# Reading a minibinder's interface with a cupin domain

The starting design is an 88-residue minibinder that lays its β-sheet against the strands of its target, a ChrR-like cupin domain-containing protein from Gammaproteobacteria. The target's N-terminal stretch runs between the binder's strand 3 and helix 2.

Target: MSTENISPVVTDNLEWLPLLLPGSDGIYVKVLRVEENIGRVVAKVKFSQNSSAPRHYHFCQAVAYTISGSWEYDEGKFNVGDVAVEPVGNLHQATSTEGTEMLLVFDTDSIHGHLLDNYYPDGSVIRIGVSLFKQLEGKSMADIATFDPTPYIEFFSSYSAAEDSH

Starting design: MKIKNVKVYRLGGSMMALEVDEEEIAEAGFDPEEVLEVLVEVGKKLKKRYPDAKIVVAQPWVLFQYKATEEVEKYLKELAKEVKEKLQ

Predicted starting complex, target first:
């Protein structure tokens, strides 16, 4: 049980943190608020020039307001002021050629706080949730240099040729 | 240098944002903490008027999730005018 508080954040005092996921080079986040009890993450996200996120599946609705630059996926391109509303079940890969910053809100109804499954060419899948973003809230680059994300992610194989595959 | 642009816009569904223009903040020389103080007062007024709303105050935004009615949007625009006045 939690009560809503106005816990204000000076966003400019936060450091840009890397996502710490394979295939996310050039993508950084400032976690502004995490409310695990309602499955919500609010963050500012930055894609460096010529960056792509892993292809991913949404357990959450994601709302992305483009602050600067532009980004795209197969269904369209988003410029400053555009709002992308990405429903549960969406499967895509976000890419930015010129770089972009966006305000991102994740909302999940998953009782486990699941947000995204990230897909990789070798067939592996990495599932992340609200709890991973909770670990980044209020952290510095120094804090995350030794951070082990393993307890906060789930690893699968999108296929299995053997009984001991994950 | 004064703040001329405080925007109110939708973030889909029932969520709305009030945003102070970051370039204007920098040009006017306001510290982020000064902007946050003004936005906290907006958050308090919204919470008082709409106790069931979900509110996030993170400079330069106040994010507000409630019913996206004309009445609510009008009130947010009134608060945006107050923010501009306080950041003169």
């Amino acid at each position: 049980m939690s009560t809503e508080n106005i816990s204000p954040v000076v966003t400019d005092n936060l450091e840009w943190l890397p996502l710490l996921l394979p295939g996310s080079d050039g993508i950084y986040v400032k976690v502004l608020r995490v409310e695990e009890n309602i499955g919500r993450v609010v963050a500012k996200v930055k894609f460096s020039q010529n960056s792509s996120a892993p292809r991913h599946y949404h357990f959450c609705q994601a709302v992305a307001y483009t602050i600067s630059g532009s980004w795209e996926y197969d269904e369209g391109k988003f410029n400053v002021g555009d709002v992308a509303v990405e429903p549960v079940g969406n499967l895509h890969q976000a890419t930015s050629t010129e770089g972009t910053e966006m305000l991102l809100v994740f909302d999940t109804d998953s009782i486990h706080g699941h947000l995204l499954d990230n897909y990789y060419p070798d067939g592996s899948v990495i599932r992340i949730g609200v709890s991973l973003f909770k670990q980044l809230e209020g952290k510095s680059m120094a804090d995350i240099a030794t951070f082990d994300p393993t307890p906060y992610i789930e690893f699968f194989s999108s296929y299995s040729a053997a009984e001991d595959s994950h | 240098m004064k703040i001329k642009n405080v925007k109110v816009y939708r973030l889909g569904g029932s969520m709305m944002a009030l945003e102070v223009d970051e370039e204007e903040i920098a040009e006017a020389g306001f510290d982020p903490e000064e902007v946050l103080e003004v936005l906290v007062e907006v958050g308090k007024k919204l919470k008082k008027r709409y106790p069931d709303a979900k509110i996030v105050v993170a400079q330069p935004w106040v994010l507000f999730q409630y019913k996206a009615t004309e009445e609510v949007e009008k009130y947010l625009k009134e608060l945006a005018k107050e923010v501009k006045e306080k950041l003169q």

All structures here are computed, and every effect on binding comes from a calculated interface score rather than an experiment.

Binder Val57 and Gln59 make backbone hydrogen bonds with target Val9, while binder Trp61 lies against target Leu32, Lys44, Ile67 and Leu103. Each step makes one replacement in the parent, the best design so far, and is compared with it.

## The sheet and the adjoining helix

Lys54, on the binder's strand 3, packs against target Ile38. What does Lys54Tyr do?

Prediction: The design ranks better and becomes the parent. The tyrosine rests on target Glu35 and Arg40, although binder Leu63 loses touch with target Leu103. A ring plausibly offers these long side chains a broad surface, without placing a positive charge near the arginine.

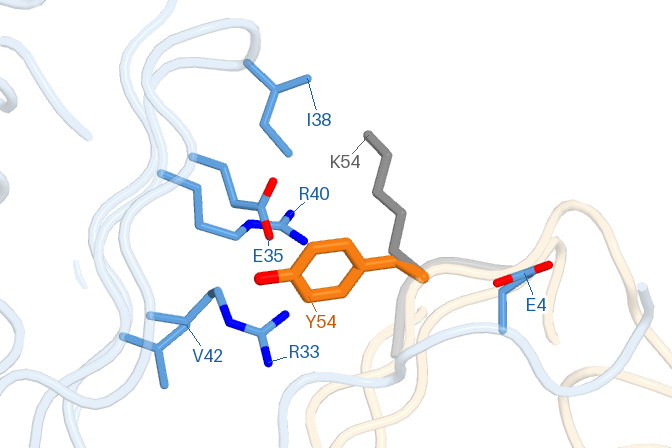
Lys54Tyr near target Glu35, Ile38 and Arg40, with the old side chain gray, the new one orange and target residues blue. Each close-up shows one of several predicted models, with close polar atoms joined by dashes; the text goes by what most predictions agree on, which may be fewer bonds.

On binder helix 2, Val40 touches target Pro8. How does the longer side chain of Val40Met fare?

Prediction: It scores level with the parent, which stays. Methionine reaches target Ile6 as well as Pro8, but the extra contact brings no clear benefit.

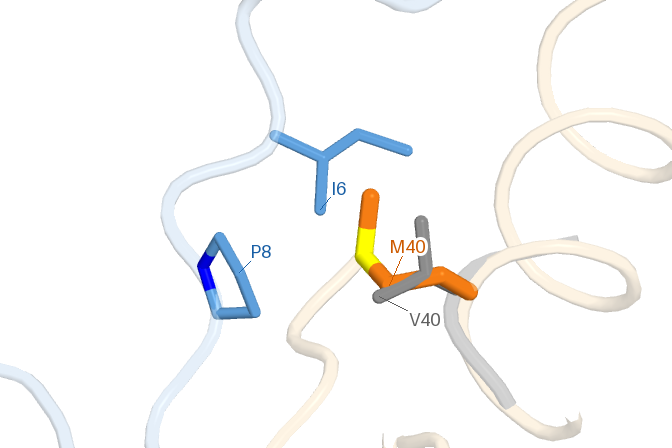
Val40Met beside target Ile6 and Pro8.

Binder Tyr9, on strand 1, lies against target Tyr65. What follows when Tyr9Leu takes away its ring?

Prediction: The modelled interaction gets stronger, and Leu9 joins Tyr54 in the parent. Leucine still packs on Tyr65, and binder Glu19 now packs on that ring and hydrogen-bonds to it. Binder Leu63 picks up target Val42, while binder Leu11 loses target Val63. The benefit may come from how the neighbours settle.

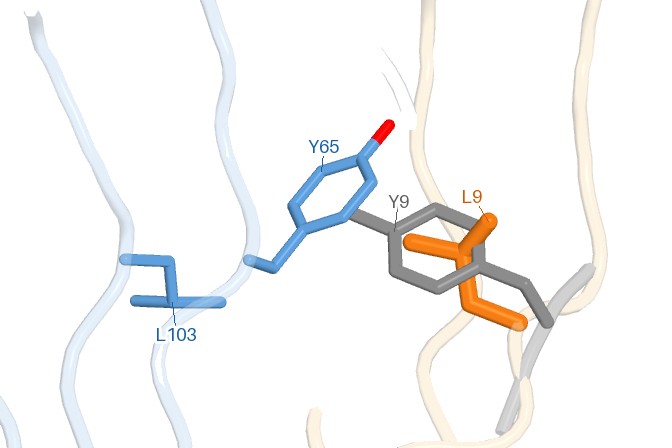
Lys-free strand 1 position 9, showing Tyr9Leu with target Tyr65 and Leu103.

Now consider that glutamate on binder strand 2, with its hydrogen bond and packing to target Tyr65. What if Glu19Lys reverses its charge?

Prediction: A loss, so Glu19 stays. Lysine keeps the packing but not the hydrogen bond, probably because it cannot accept one from the tyrosine hydroxyl. Binder Trp61 also shifts from target Leu32 and Lys44 toward Tyr65.

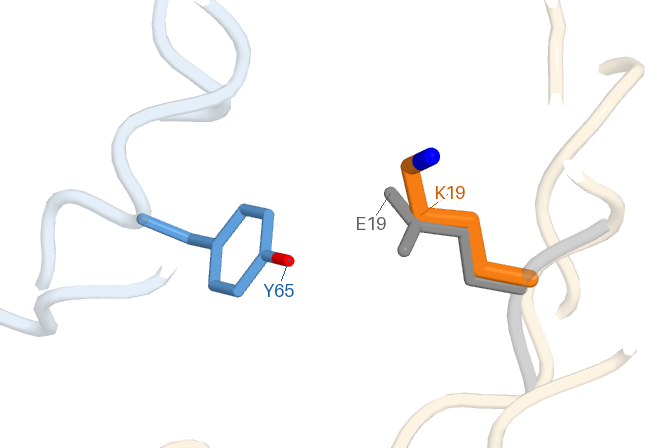
Glu19Lys next to target Tyr65.

## Facing the target's N-terminal stretch and Leu32

Leu36, on binder helix 2, sits against target Pro8, Val9 and Val10. What happens with Leu36Tyr?

Prediction: The variant ranks far worse, and the model cannot place it on the target with confidence. With no reliable contacts to inspect, we can only infer that this nonpolar spot suits leucine better than a bulky ring with a polar tip.

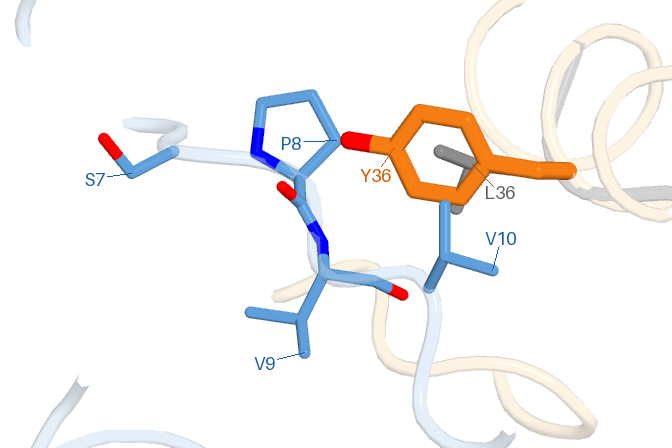
Ala-to-ring comparison aside, Leu36Tyr is laid onto the parent's pose by target Pro8, Val9 and Val10.

The methyl group of Ala58, on binder strand 3, touches target Leu32. What is the effect of removing it with Ala58Gly?

Prediction: A large loss, with no dependable binding arrangement. Glycine gives up the nonpolar contact and may loosen the strand between Val57 and Gln59, whose backbones pair with the target.

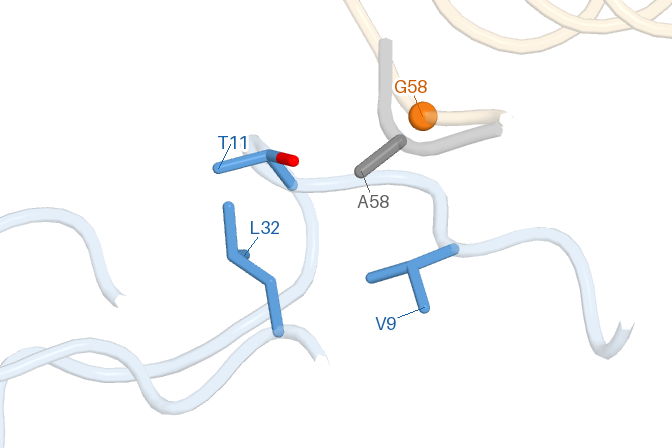
Ala58Gly overlaid on the parent's pose, with target Val9, Thr11 and Leu32.

## Helix 1 and the face around target Lys44

Binder Glu22, on helix 1, forms a salt bridge with target Lys44 but also lies near the like charge of target Asp12. Where does the uncharged Glu22Met leave us?

Prediction: About where we were, and the parent is kept. Methionine only grazes Asp12. Losing an attraction and a repulsion together may roughly cancel out.

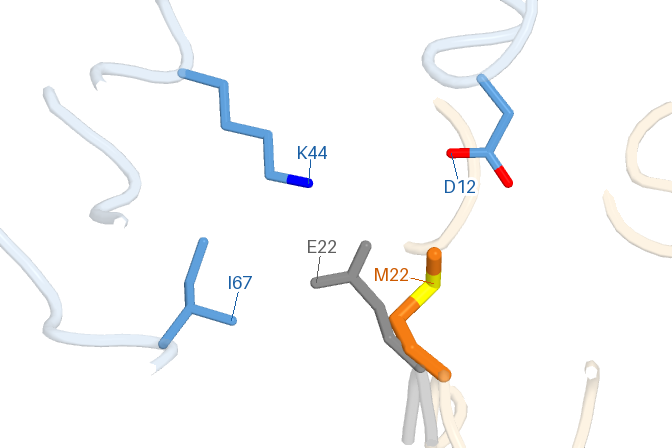
Glu22Met among target Asp12, Lys44 and Ile67.

Glu22Thr swaps the same glutamate, between target Lys44 and Asp12, for something short and polar. How does that compare?

Prediction: The ranking is again essentially unchanged. Threonine makes no lasting contact with the target, which suggests that this position contributes little on balance.

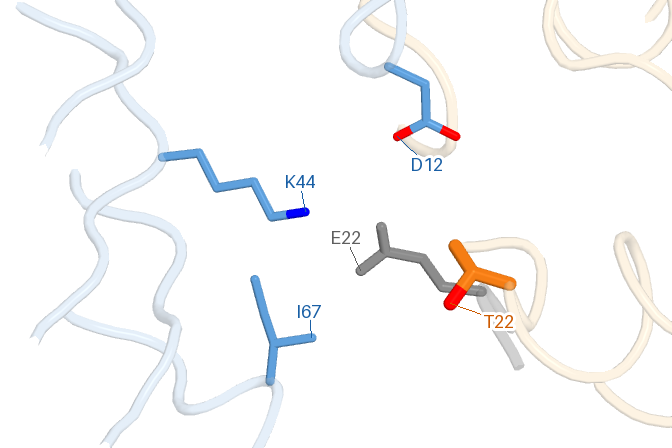
Glu22Thr with target Asp12, Lys44 and Ile67.

On binder strand 4, Trp61 spans target Leu32, Lys44, Ile67 and Leu103. What comes of Trp61Ser?

Prediction: The modelled interaction gets much weaker. Serine has no steady hold on the target, binder Glu19 loses its hydrogen bond to target Tyr65, and binder Leu36 leaves target Val9. The indole probably both covers a largely hydrophobic patch and steadies the surrounding contacts.

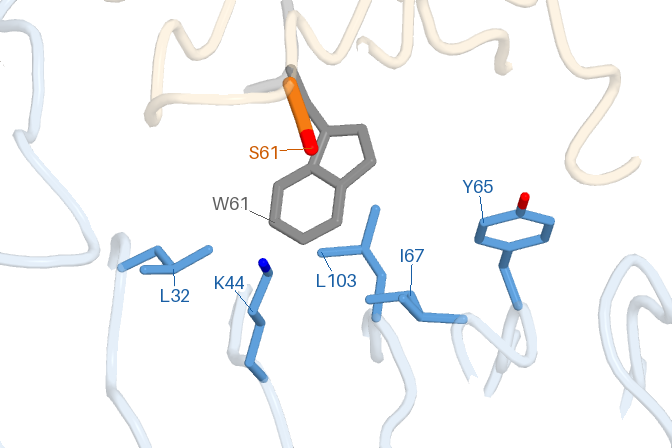
Trp61Ser facing target Leu32, Lys44, Tyr65, Ile67 and Leu103.

## Helix 2 and strand 4

Return to binder Leu36 and its partners, target Pro8, Val9 and Val10. What does the flexible, charged side chain of Leu36Lys do here?

Prediction: It scores far below the parent. Lysine reaches Pro8 and Val10 but misses Val9. Binder Glu33 also comes off Val10, and binder Gln59 loses its hydrogen bond to the backbone of target Asp12. Taken with the tyrosine result, this suggests a need for a medium-sized, wholly nonpolar residue.

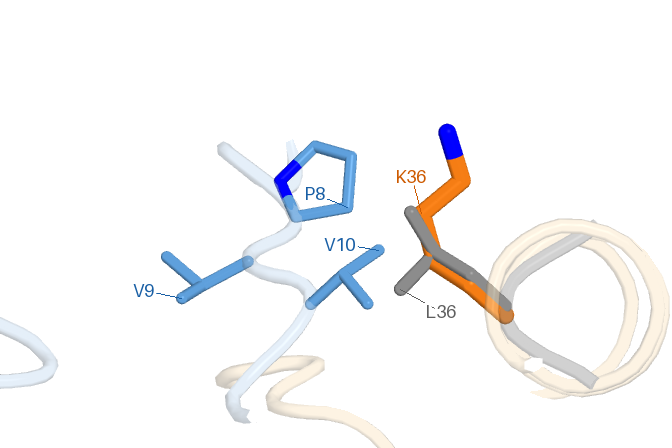
Leu36Lys against target Pro8, Val9 and Val10.

Further along binder helix 2, Gly43 just brushes target Ile6. What happens when Gly43Ile adds a side chain?

Prediction: The design ranks worse. Isoleucine does pack on Ile6, but binder Leu36 loses target Val9 and binder Trp61 loses target Leu32. The added bulk may nudge the binder away from more valuable contacts.

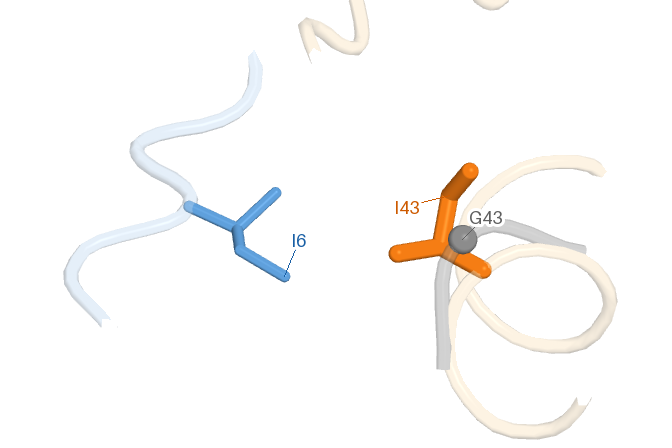
Gly43Ile beside target Ile6.

Binder Leu63, on strand 4, rests on target Val42. How does Leu63Tyr turn out?

Prediction: The loss is large, and the variant's placement is uncertain. Tyrosine may be too long or too polar for the space between the two sheets, though there is no trustworthy structure to confirm this.

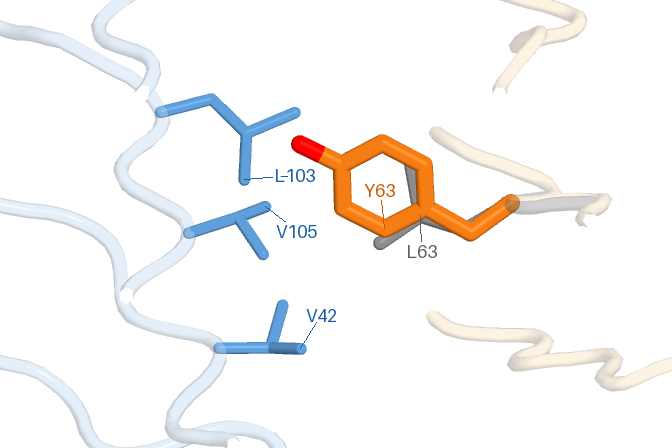
Leu63Tyr superimposed on the parent's pose, near target Val42, Leu103 and Val105.

The binder has its own Lys44, on helix 2, with no regular partner on the target. What does Lys44Arg change?

Prediction: Neither a gain nor a loss to speak of. Arginine keeps the charge and only skims target Ile6, as fits a position on the fringe of the interface.

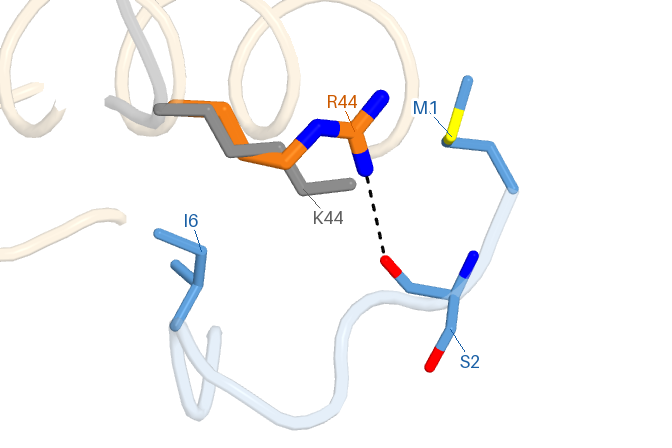
Binder Lys44Arg near target Met1, Ser2 and Ile6.

## Across the binder's strands

Back on strand 3, binder Ala58 still touches target Leu32. What if Ala58Met enlarges it?

Prediction: The variant scores far below the parent and has no convincing pose. Since glycine also fares badly, the likely picture is a tight space that wants a methyl group and has little room for more.

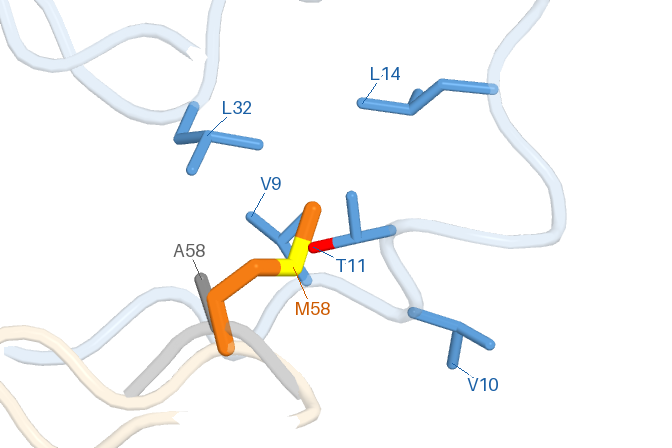
Ala58Met set onto the parent's pose, with target Val9, Thr11, Leu14 and Leu32.

Ile55, on the same binder strand, lightly touches target Asn5, Ile6 and Arg33. What would you expect from Ile55Trp?

Prediction: It ranks far worse, without a reliably modelled complex. Those faint contacts do not explain so large an effect. Tryptophan might crowd the target's N-terminal stretch or disturb the binder's own packing.

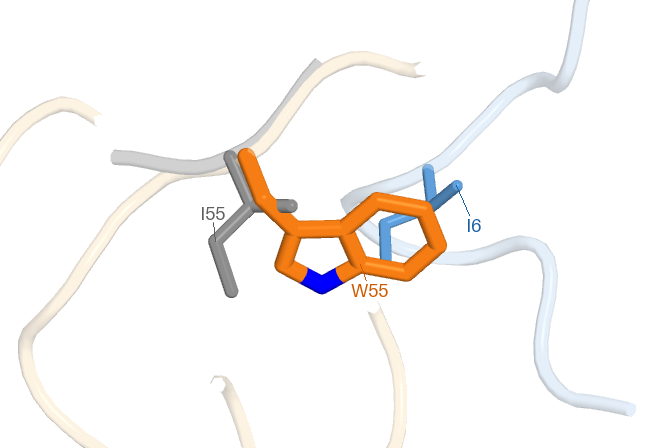
Ile55Trp laid over the parent's pose beside target Ile6.

Binder Gln65, on strand 4, hydrogen-bonds to target Arg40. How does the aromatic replacement Gln65Phe score?

Prediction: Far below the parent. The binder adopts a different pose, in which the phenylalanine has no consistent target contact. Losing the hydrogen bond may contribute, but the whole interface has moved, so its share is unclear.

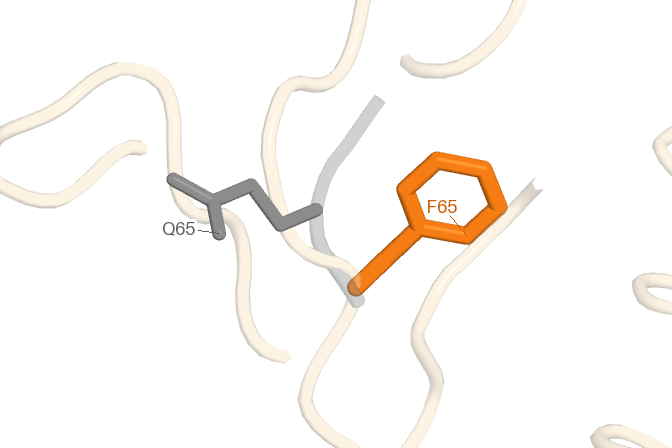
Gln65Phe, with the parent laid onto the variant's pose and no target residue near enough to draw.

Binder Leu9 packs against target Tyr65 from strand 1. What does Leu9Phe, a ring without a hydroxyl, do?

Prediction: The modelled interaction is about as strong as before, so Leu9 stays. Phenylalanine also packs on Tyr65. Binder Lys7 gains a hydrogen bond to that tyrosine and binder Leu11 regains target Val63, while binder Leu63 loses target Val42. A ring is evidently tolerated, so the original tyrosine's drawback may be its hydroxyl.

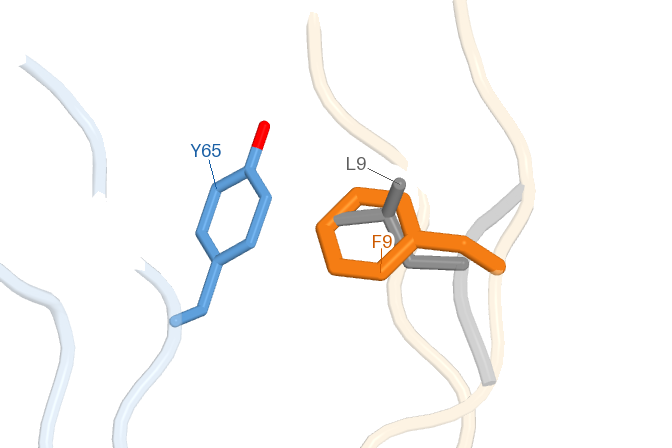
Leu9Phe against target Tyr65.

## The complex as a whole

The best design carries Lys54Tyr and Tyr9Leu. It ranks far better than the starting design, and its interface is predicted with confidence.

Final design: MKIKNVKVLRLGGSMMALEVDEEEIAEAGFDPEEVLEVLVEVGKKLKKRYPDAYIVVAQPWVLFQYKATEEVEKYLKELAKEVKEKLQ

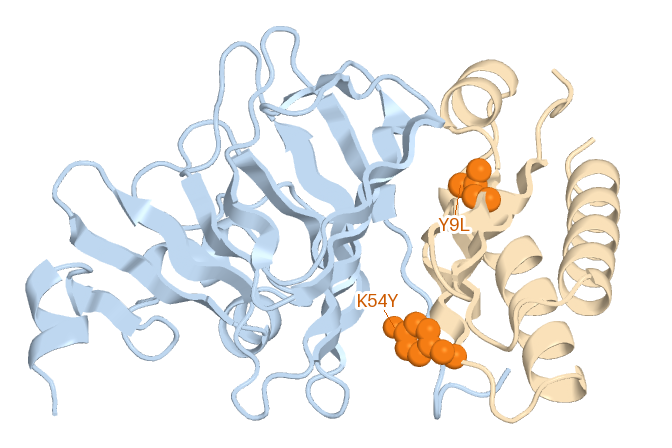
The final complex, with the target pale blue, the binder pale orange and the side chains that differ from the start as orange spheres.

What does this target want from a binder? The predictions favor a closely fitted nonpolar centre: Leu36 against the target's Pro8 to Val10, the small Ala58 against target Leu32, the broad Trp61 over target Leu32, Lys44, Ile67 and Leu103, and Leu63 on target Val42. The backbone pairing of binder Val57 and Gln59 with target Val9 is present in both the starting and final designs, though neither residue is varied.

Around that centre, they favor tyrosine at binder position 54, leucine or phenylalanine at 9, and hydrogen-bonding partners for target Tyr65 and Arg40, supplied by binder Glu19 and Gln65. Binder positions 22, 40 and 44 tolerate the replacements tried, without predicted gain. The changes to avoid are added bulk at binder positions 36, 43, 55, 58 and 63, lysine at 19 or 36, phenylalanine at 65, and trimming Ala58 or Trp61.